# Mutating a minibinder against a bacterial toxin

Target, a bacterial toxin: MNYRISNEAFNDLEKIWLYTFENWSLKQADHYFDLLINEIEYLSKNPESGKDYSKIRKGYCRSRVKSHFIFYKINLKDKEIEIIRILHQQMDISTRLDE

Starting binder, a 94-residue minibinder: LEKAIELAREIVEELRKRRDFRFHRAFFYIRIVARYVLRRLESGSSISESKLRELLKGASRFEKRARVEGGNPEFIKIFEKLAEFLEELAEELR

Structure prediction before any mutation:
Amino acid sequence: MNYRISNEAFNDLEKIWLYTFENWSLKQADHYFDLLINEIEYLSKNPESGKDYSKIRKGYCRSRVKSHFIFYKINLKDKEIEIIRILHQQMDISTRLDE
Amino acid sequence: LEKAIELAREIVEELRKRRDFRFHRAFFYIRIVARYVLRRLESGSSISESKLRELLKGASRFEKRARVEGGNPEFIKIFEKLAEFLEELAEELR
Repeated sequence: MNYRISNEAFNDLEKIWLYTFENWSLKQADHYFDLLINEIEYLSKNPESGKDYSKIRKGYCRSRVKSHFIFYKINLKDKEIEIIRILHQQMDISTRLDE
Repeated sequence: LEKAIELAREIVEELRKRRDFRFHRAFFYIRIVARYVLRRLESGSSISESKLRELLKGASRFEKRARVEGGNPEFIKIFEKLAEFLEELAEELR
């Protein structure tokens, strides 16, 4: 399957990179960026490997990378996954998914 | 410095219009770096030469990965534009 990153998920990824770059190092920012993209690519090939999140948000799946959750939807018609949000585990997930 | 801002805006706008970036992690990385530098320039924030050279080194690593993964020639050109932009900006800040 292919993958697509929504504008909101791209902004999330950018904020994570920036925070890491400013507070730690470029190496850590690049490394964490790679971890997130590696998981997204894995999910595109194994879309069922994430946790079903439908009881909380219909049609959503969730996967974890370190302190962040990757929220995605599977579009069987287009044979792709869409990355909706990448949110820190301490965030108010329900509120952030409605943004 | 205004010339650098205009070049950064062109890079960011070109990256925004491209829909084929979904297949290349390096493309997302380039967009993040270009937007970071542009936002700091637009806000009047300073960026050190050493930090710019770090960013250039990071972009080069991702460009090498894109080539190994069968990189699209269009992506290679965008990498080259970012490298030119970062090098020119670093020279102006010297």

All structures and binding outcomes here were predicted by computation, and none was measured.

## 1. R25L

Carrying R25L, the binder was predicted to bind far more weakly than the starting design. On the binder's second helix, R25 had formed salt bridges with target D34 and E41, hydrogen-bonded to N38 and rested against I37. Leucine can offer only the hydrophobic part of that, and the mutant could not be placed reliably on the toxin.

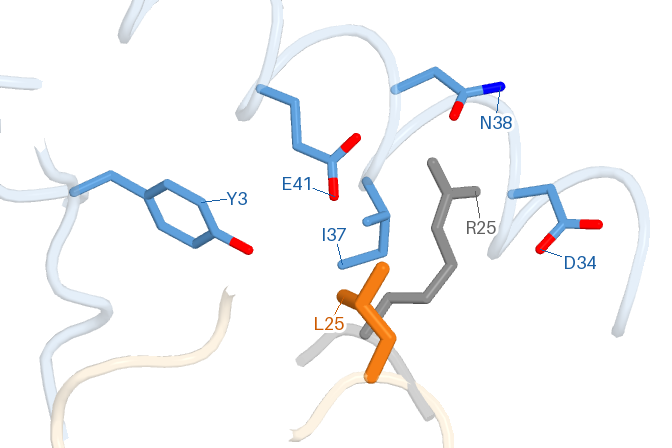
R25L near target D34, I37, N38 and E41, with the old side chain gray, the new one orange and target residues blue. Here and below, any dashes link polar atoms that lie close in one sampled model; the text goes by what most predictions agree on, which may be fewer bonds.

## 2. Y29F

Modelled against the target, Y29F ranked far below the starting design. One turn further along the helix, Y29 had lain against target W17, D30 and F33 and hydrogen-bonded to D30. The mutant's binding mode was uncertain, but since phenylalanine lacks only the hydroxyl, that bond was probably important.

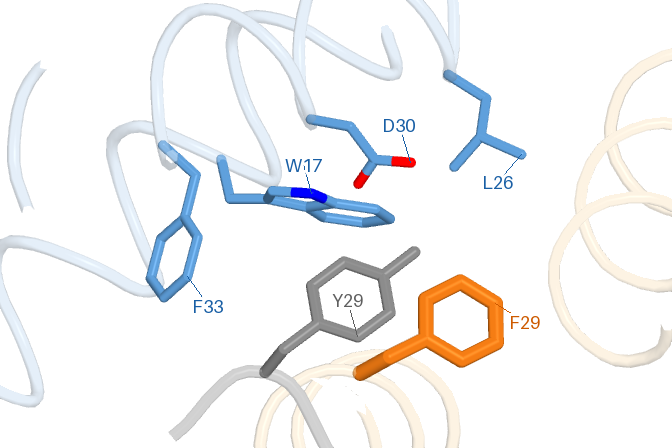
Y29F with target W17, L26, D30 and F33.

## 3. E54W

E54W was predicted to weaken binding sharply. E54, on the third helix, had only grazed target F21 and L26. A hydrophobic ring might seem suited to those neighbors, but no dependable complex emerged, perhaps because tryptophan was too bulky for this edge.

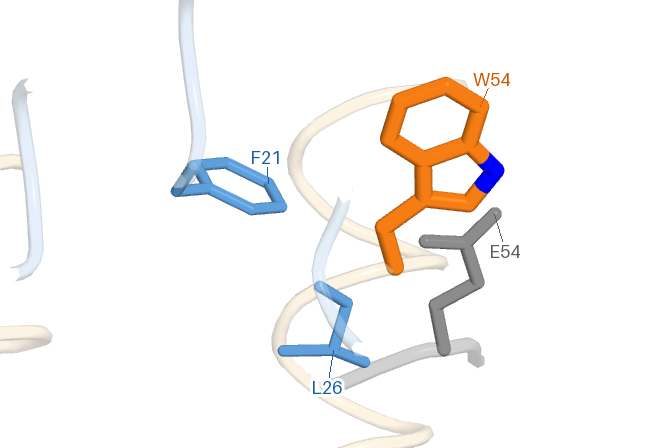
E54W beside target F21 and L26.

## 4. Y36W

With Y36W, the modelled complex appeared far less stable than the starting one. Y36, on the second helix, had nestled against target L18 and F21. Tryptophan kept the position aromatic, yet the mutant found no clear docking position, suggesting that the ring's size and shape mattered.

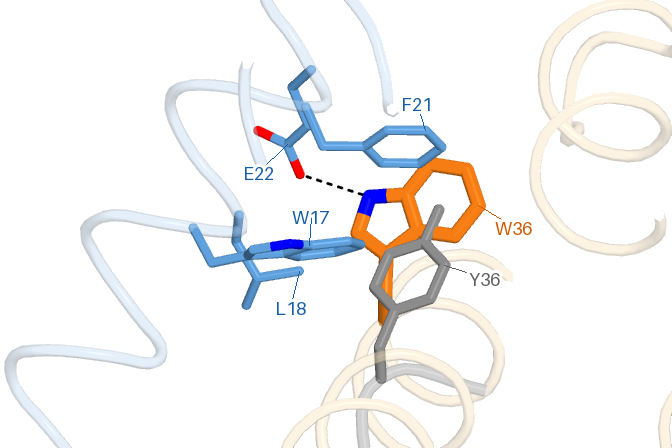
Y36W among target W17, L18, F21 and E22.

## 5. R25I

The R25I mutant was predicted to be a much weaker binder than the starting design. Like leucine, isoleucine could in principle cover target I37 but cannot pair with D34, E41 or N38. Its placement was again unreliable, which pointed to the lost polar contacts more than to the choice of hydrophobic shape.

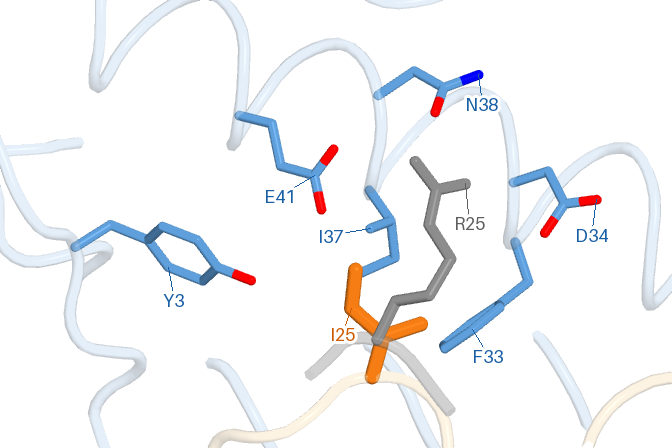
R25I with target F33, D34, I37, N38 and E41.

## 6. Y29L

The calculations placed Y29L below the starting design. Leucine still touched target W17 and F33 but lost all contact with D30, including the hydrogen bond. Nearby packing rearranged: binder F28 traded target I5 for L13, and binder I32 let go of target F10 and F33. The contacts did not explain why leucine cost less than phenylalanine.

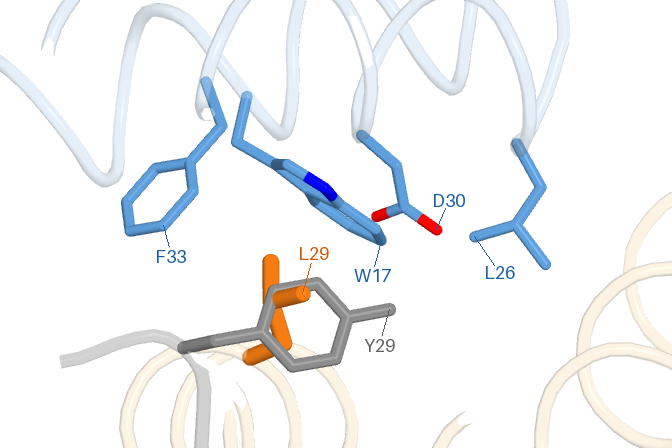
Y29L with target W17, L26, D30 and F33.

## 7. R35M

R35M was predicted to reduce binding substantially. On the second helix, R35 had leaned on target F10 and formed a salt bridge with E14. Methionine is long and flexible enough to reach a ring but has no charge for the glutamate, a likely reason the prediction failed to settle on a complex.

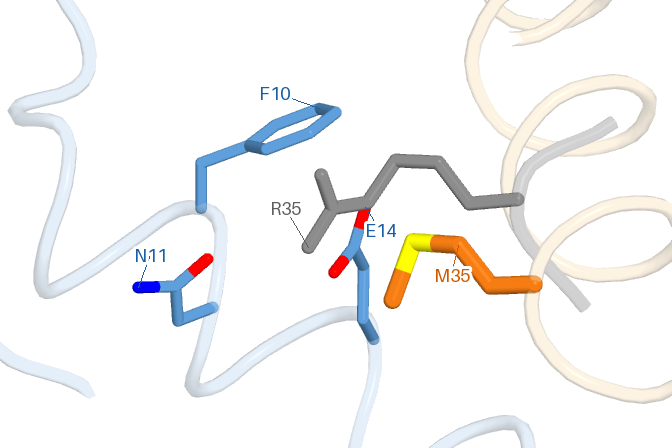
R35M near target F10, N11 and E14.

## 8. F23W

The predicted complex with F23W appeared less stable than the starting one. This position lies in the loop before the binder's second helix, and neither residue touched the target consistently. Direct contacts therefore offered no explanation, though a larger ring might have disturbed the loop.

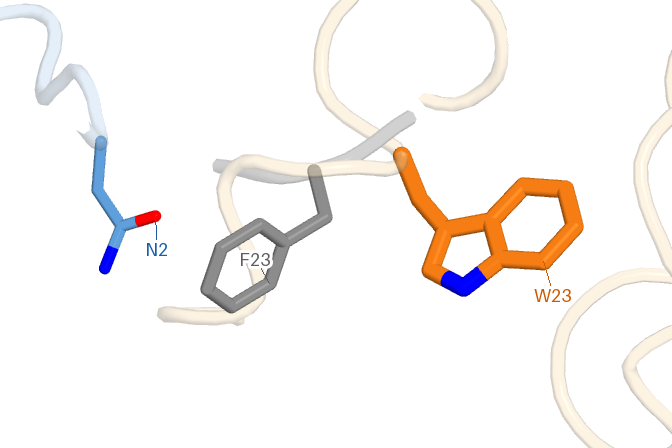
F23W with target N2.

## 9. R35K

Carrying R35K, the binder was expected to bind more weakly than the starting design. Lysine kept the salt bridge to target E14 but lost the contact with F10. The binder also shifted, and its Y29 came away from target D30. The penalty was smaller than with methionine, so charge seemed to supply part of arginine's contribution, with its reach and flat guanidinium group perhaps supplying the rest.

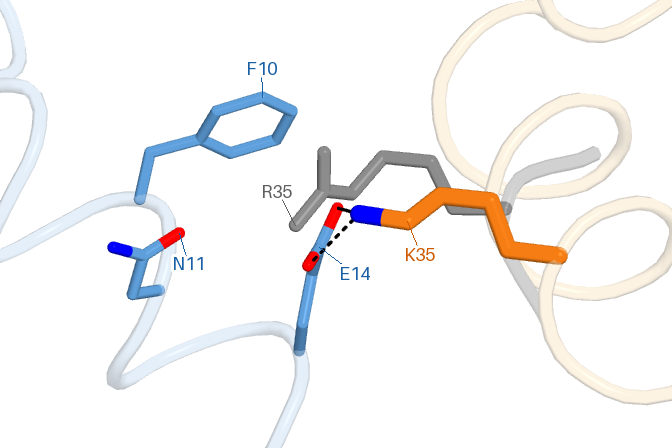
R35K near target F10, N11 and E14.

## 10. L55N

In the modelling, L55N fell far below the starting design. L55, on the third helix, had sat against target W17 and F21. Asparagine brings a polar amide to that aromatic surface, where it would probably give up water for little return. The resulting complex was poorly defined.

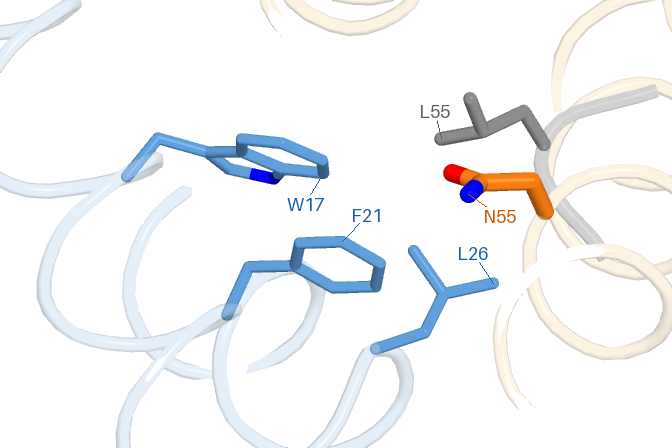
L55N against target W17, F21 and L26.

## 11. R25T

R25T was predicted to weaken binding severely, and it gave no trustworthy arrangement of the chains. Threonine is polar, but it is short and uncharged and could hardly span target D34, N38 and E41. Together with leucine and isoleucine, it suggested that this site needed a long, positively charged side chain.

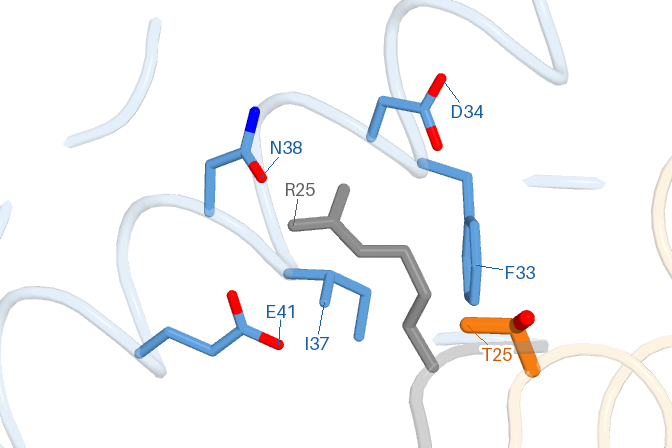
R25T with target F33, D34, I37, N38 and E41.

## 12. I32W

With I32W, the computed complex looked much less stable than the starting one. I32 sat in the middle of the second helix's binding face, surrounded by target F10, E14, W17 and F33. Such an enclosed spot probably had no room for an indole ring, and the mutant did not dock convincingly.

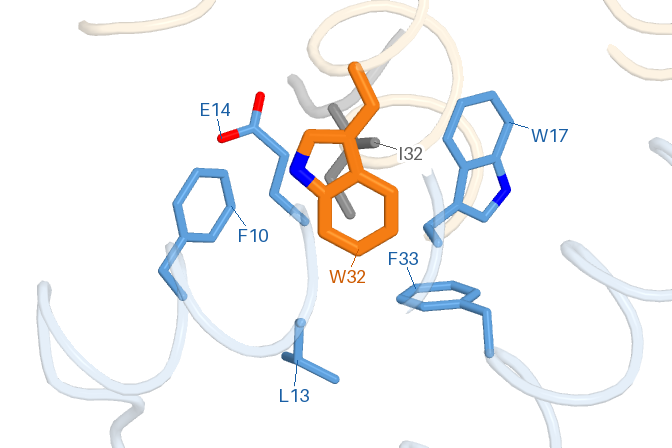
I32W among target F10, L13, E14, W17 and F33.

## 13. R61Y

The R61Y mutant was expected to bind far more weakly than the starting design. From the third helix, R61 had made a salt bridge with target D30. Tyrosine can donate a hydrogen bond but cannot balance the charge, which may be why its binding mode remained unresolved.

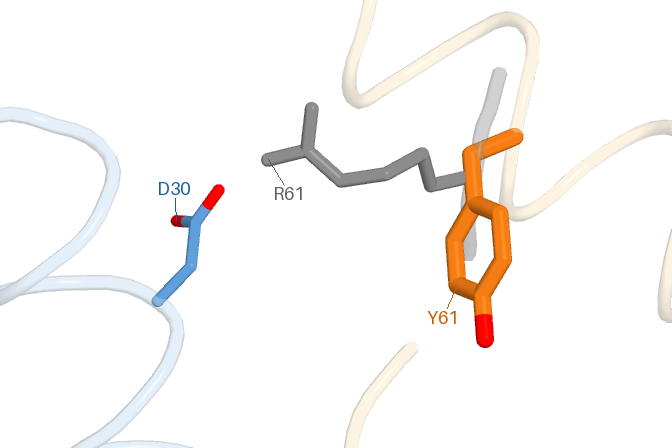
R61Y laid onto the earlier design's pose, beside target D30.

## 14. R61E

Assessed computationally, R61E ranked far below the starting design, again without a reliable placement. Glutamate removed the salt bridge and would bring like charge toward target D30. Since neutral tyrosine had also fared badly, losing the positive charge may have been enough to explain both results.

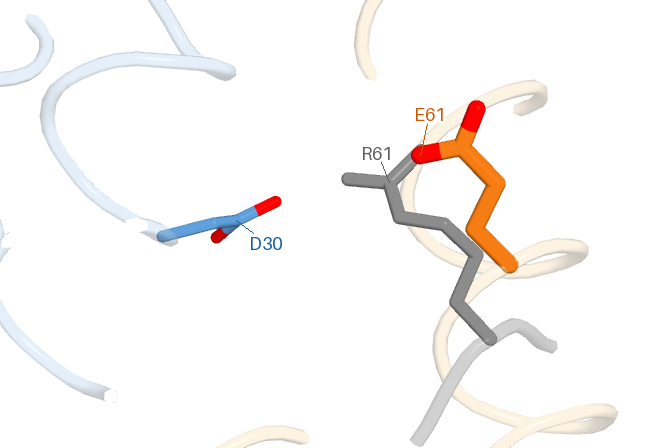
R61E beside target D30.

## 15. R31G

R31G was predicted to weaken binding. R31, on the second helix, had touched target F10 without forming a salt bridge to the toxin. Glycine removes that packing surface and tends to destabilize helices. Either effect could have contributed, and the modelled complex was too uncertain to tell them apart.

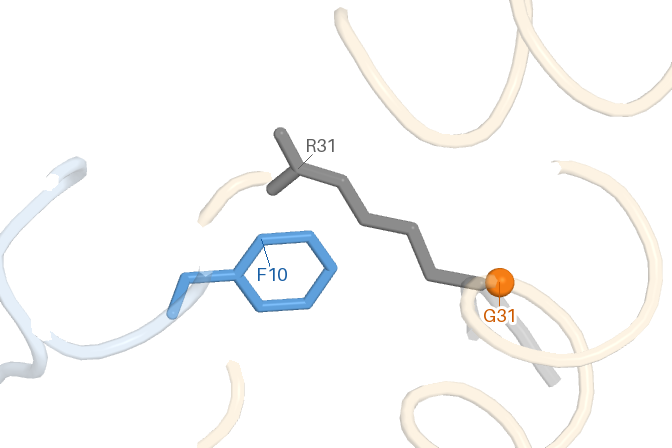
R31G next to target F10.

## 16. E84R

Carrying E84R, the complex was predicted to be more stable than the starting one, and this mutant became the best design so far. Position 84 lies on the fourth helix, and neither residue made steady contact with the toxin. Elsewhere, binder R25 gained contact with target F33, while binder F62 left target D30 and binder R65 lost its salt bridge to target D34. These changes did not explain the gain, which may have been an indirect effect of charge on the binder.

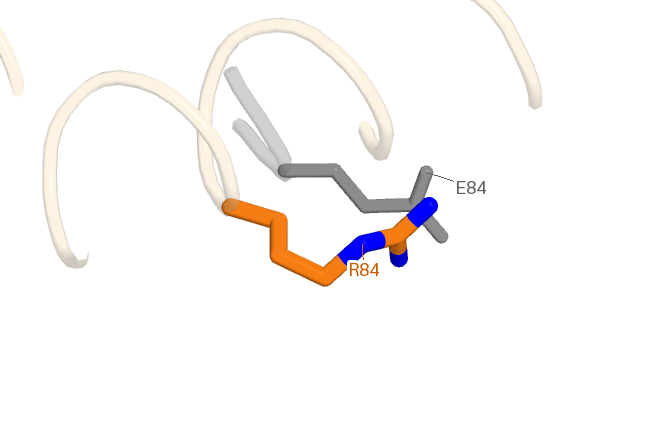
E84R, with no target residue close enough to be drawn.

## 17. Y29I

Added to E84R, Y29I was predicted to give a much weaker binder than the best design so far. Isoleucine kept target W17 and F33 but lost D30. Binder K51 and E54 gained hydrogen bonds to the target backbone, while binder H24, F28 and I32 lost touch with target Y3, I5 and F10, respectively. Every replacement for Y29 had lacked the hydroxyl, supporting a role for its bond to target D30.

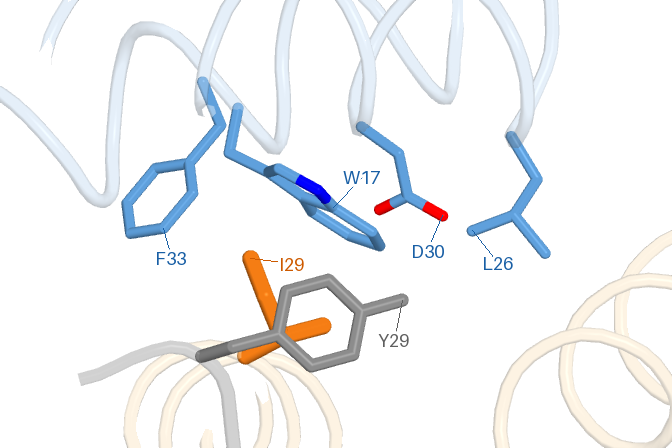
Y29I with target W17, L26, D30 and F33.

## 18. Y36R

On the E84R background, the calculations put Y36R far below the best design so far. In that design, Y36 had contacted target W17, L18 and F21 and hydrogen-bonded to E22. Arginine might have paired with the glutamate, but no credible complex formed. As with tryptophan, the likely problem was losing tyrosine's fit to the hydrophobic patch.

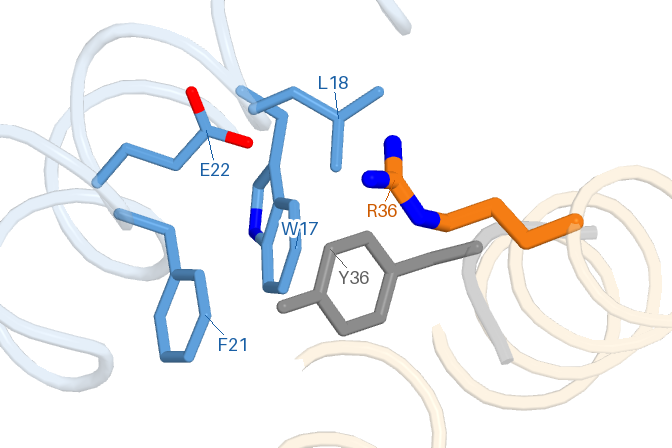
Y36R among target W17, L18, F21 and E22.

## 19. R31E

R31E, added to E84R, was predicted to strengthen binding greatly over the best design so far and was kept. Glutamate still touched target F10. Binder R19, in the loop before the second helix, now also met F10 and hydrogen-bonded to target N7, while binder F28 reached target Y3. Perhaps the reversed charge relieved repulsion among the binder's arginines and let R19 approach. Taken with glycine, this suggested that the position benefited from a side chain but did not need a positive one.

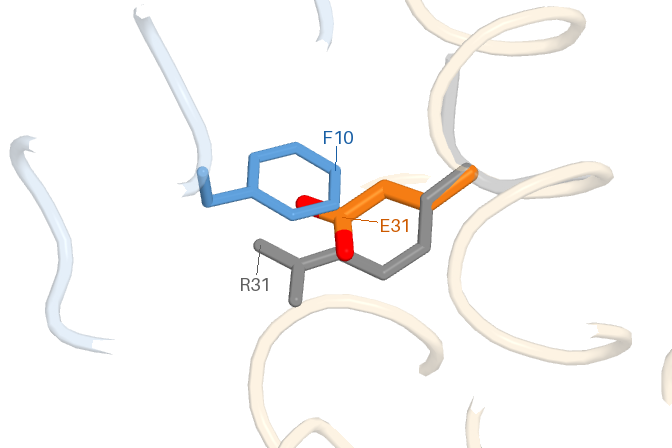
R31E next to target F10.

## What this target wants from a binder

The best design overall was R31E/E84R, predicted to bind far better than the start and modelled with a confident interface.

Final binder: LEKAIELAREIVEELRKRRDFRFHRAFFYIEIVARYVLRRLESGSSISESKLRELLKGASRFEKRARVEGGNPEFIKIFEKLARFLEELAEELR

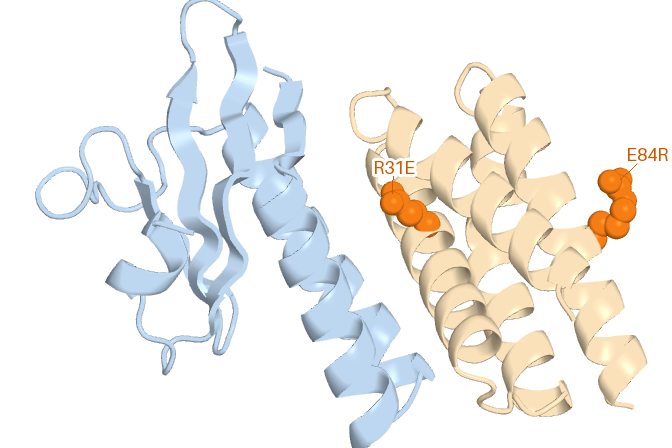
The final complex, with the target pale blue, the binder pale orange and the side chains of R31E/E84R as orange spheres.

The predictions favored a closely fitted hydrophobic center. Binder F28, which was never mutated, and I32 covered the surface around target F10 and F33, while binder Y36 and L55 covered target W17 and F21. Position 32 suited a compact aliphatic residue, 55 a hydrophobic one and 36 tyrosine. Position 29 also preferred tyrosine, whose ring met target W17 and F33 while its hydroxyl reached D30.

Around that center, the models favored arginines facing the toxin's acidic residues: binder R25 with target D34 and E41, binder R35 with target E14, and binder R61 with target D30 at the start and D34 at the end. Even lysine fell short at position 35. Positive charge was not preferred everywhere, however, since glutamate did much better at 31 beside target F10, and the benefit of arginine at 84 came without direct contact.

The predictions argued against removing the charge at binder positions 25, 35 or 61, dropping the hydroxyl at 29, or introducing glycine at 31, asparagine at 55 or arginine at 36. Extra bulk was also disfavored, with tryptophan lowering predicted binding at 23, 32, 36 and 54.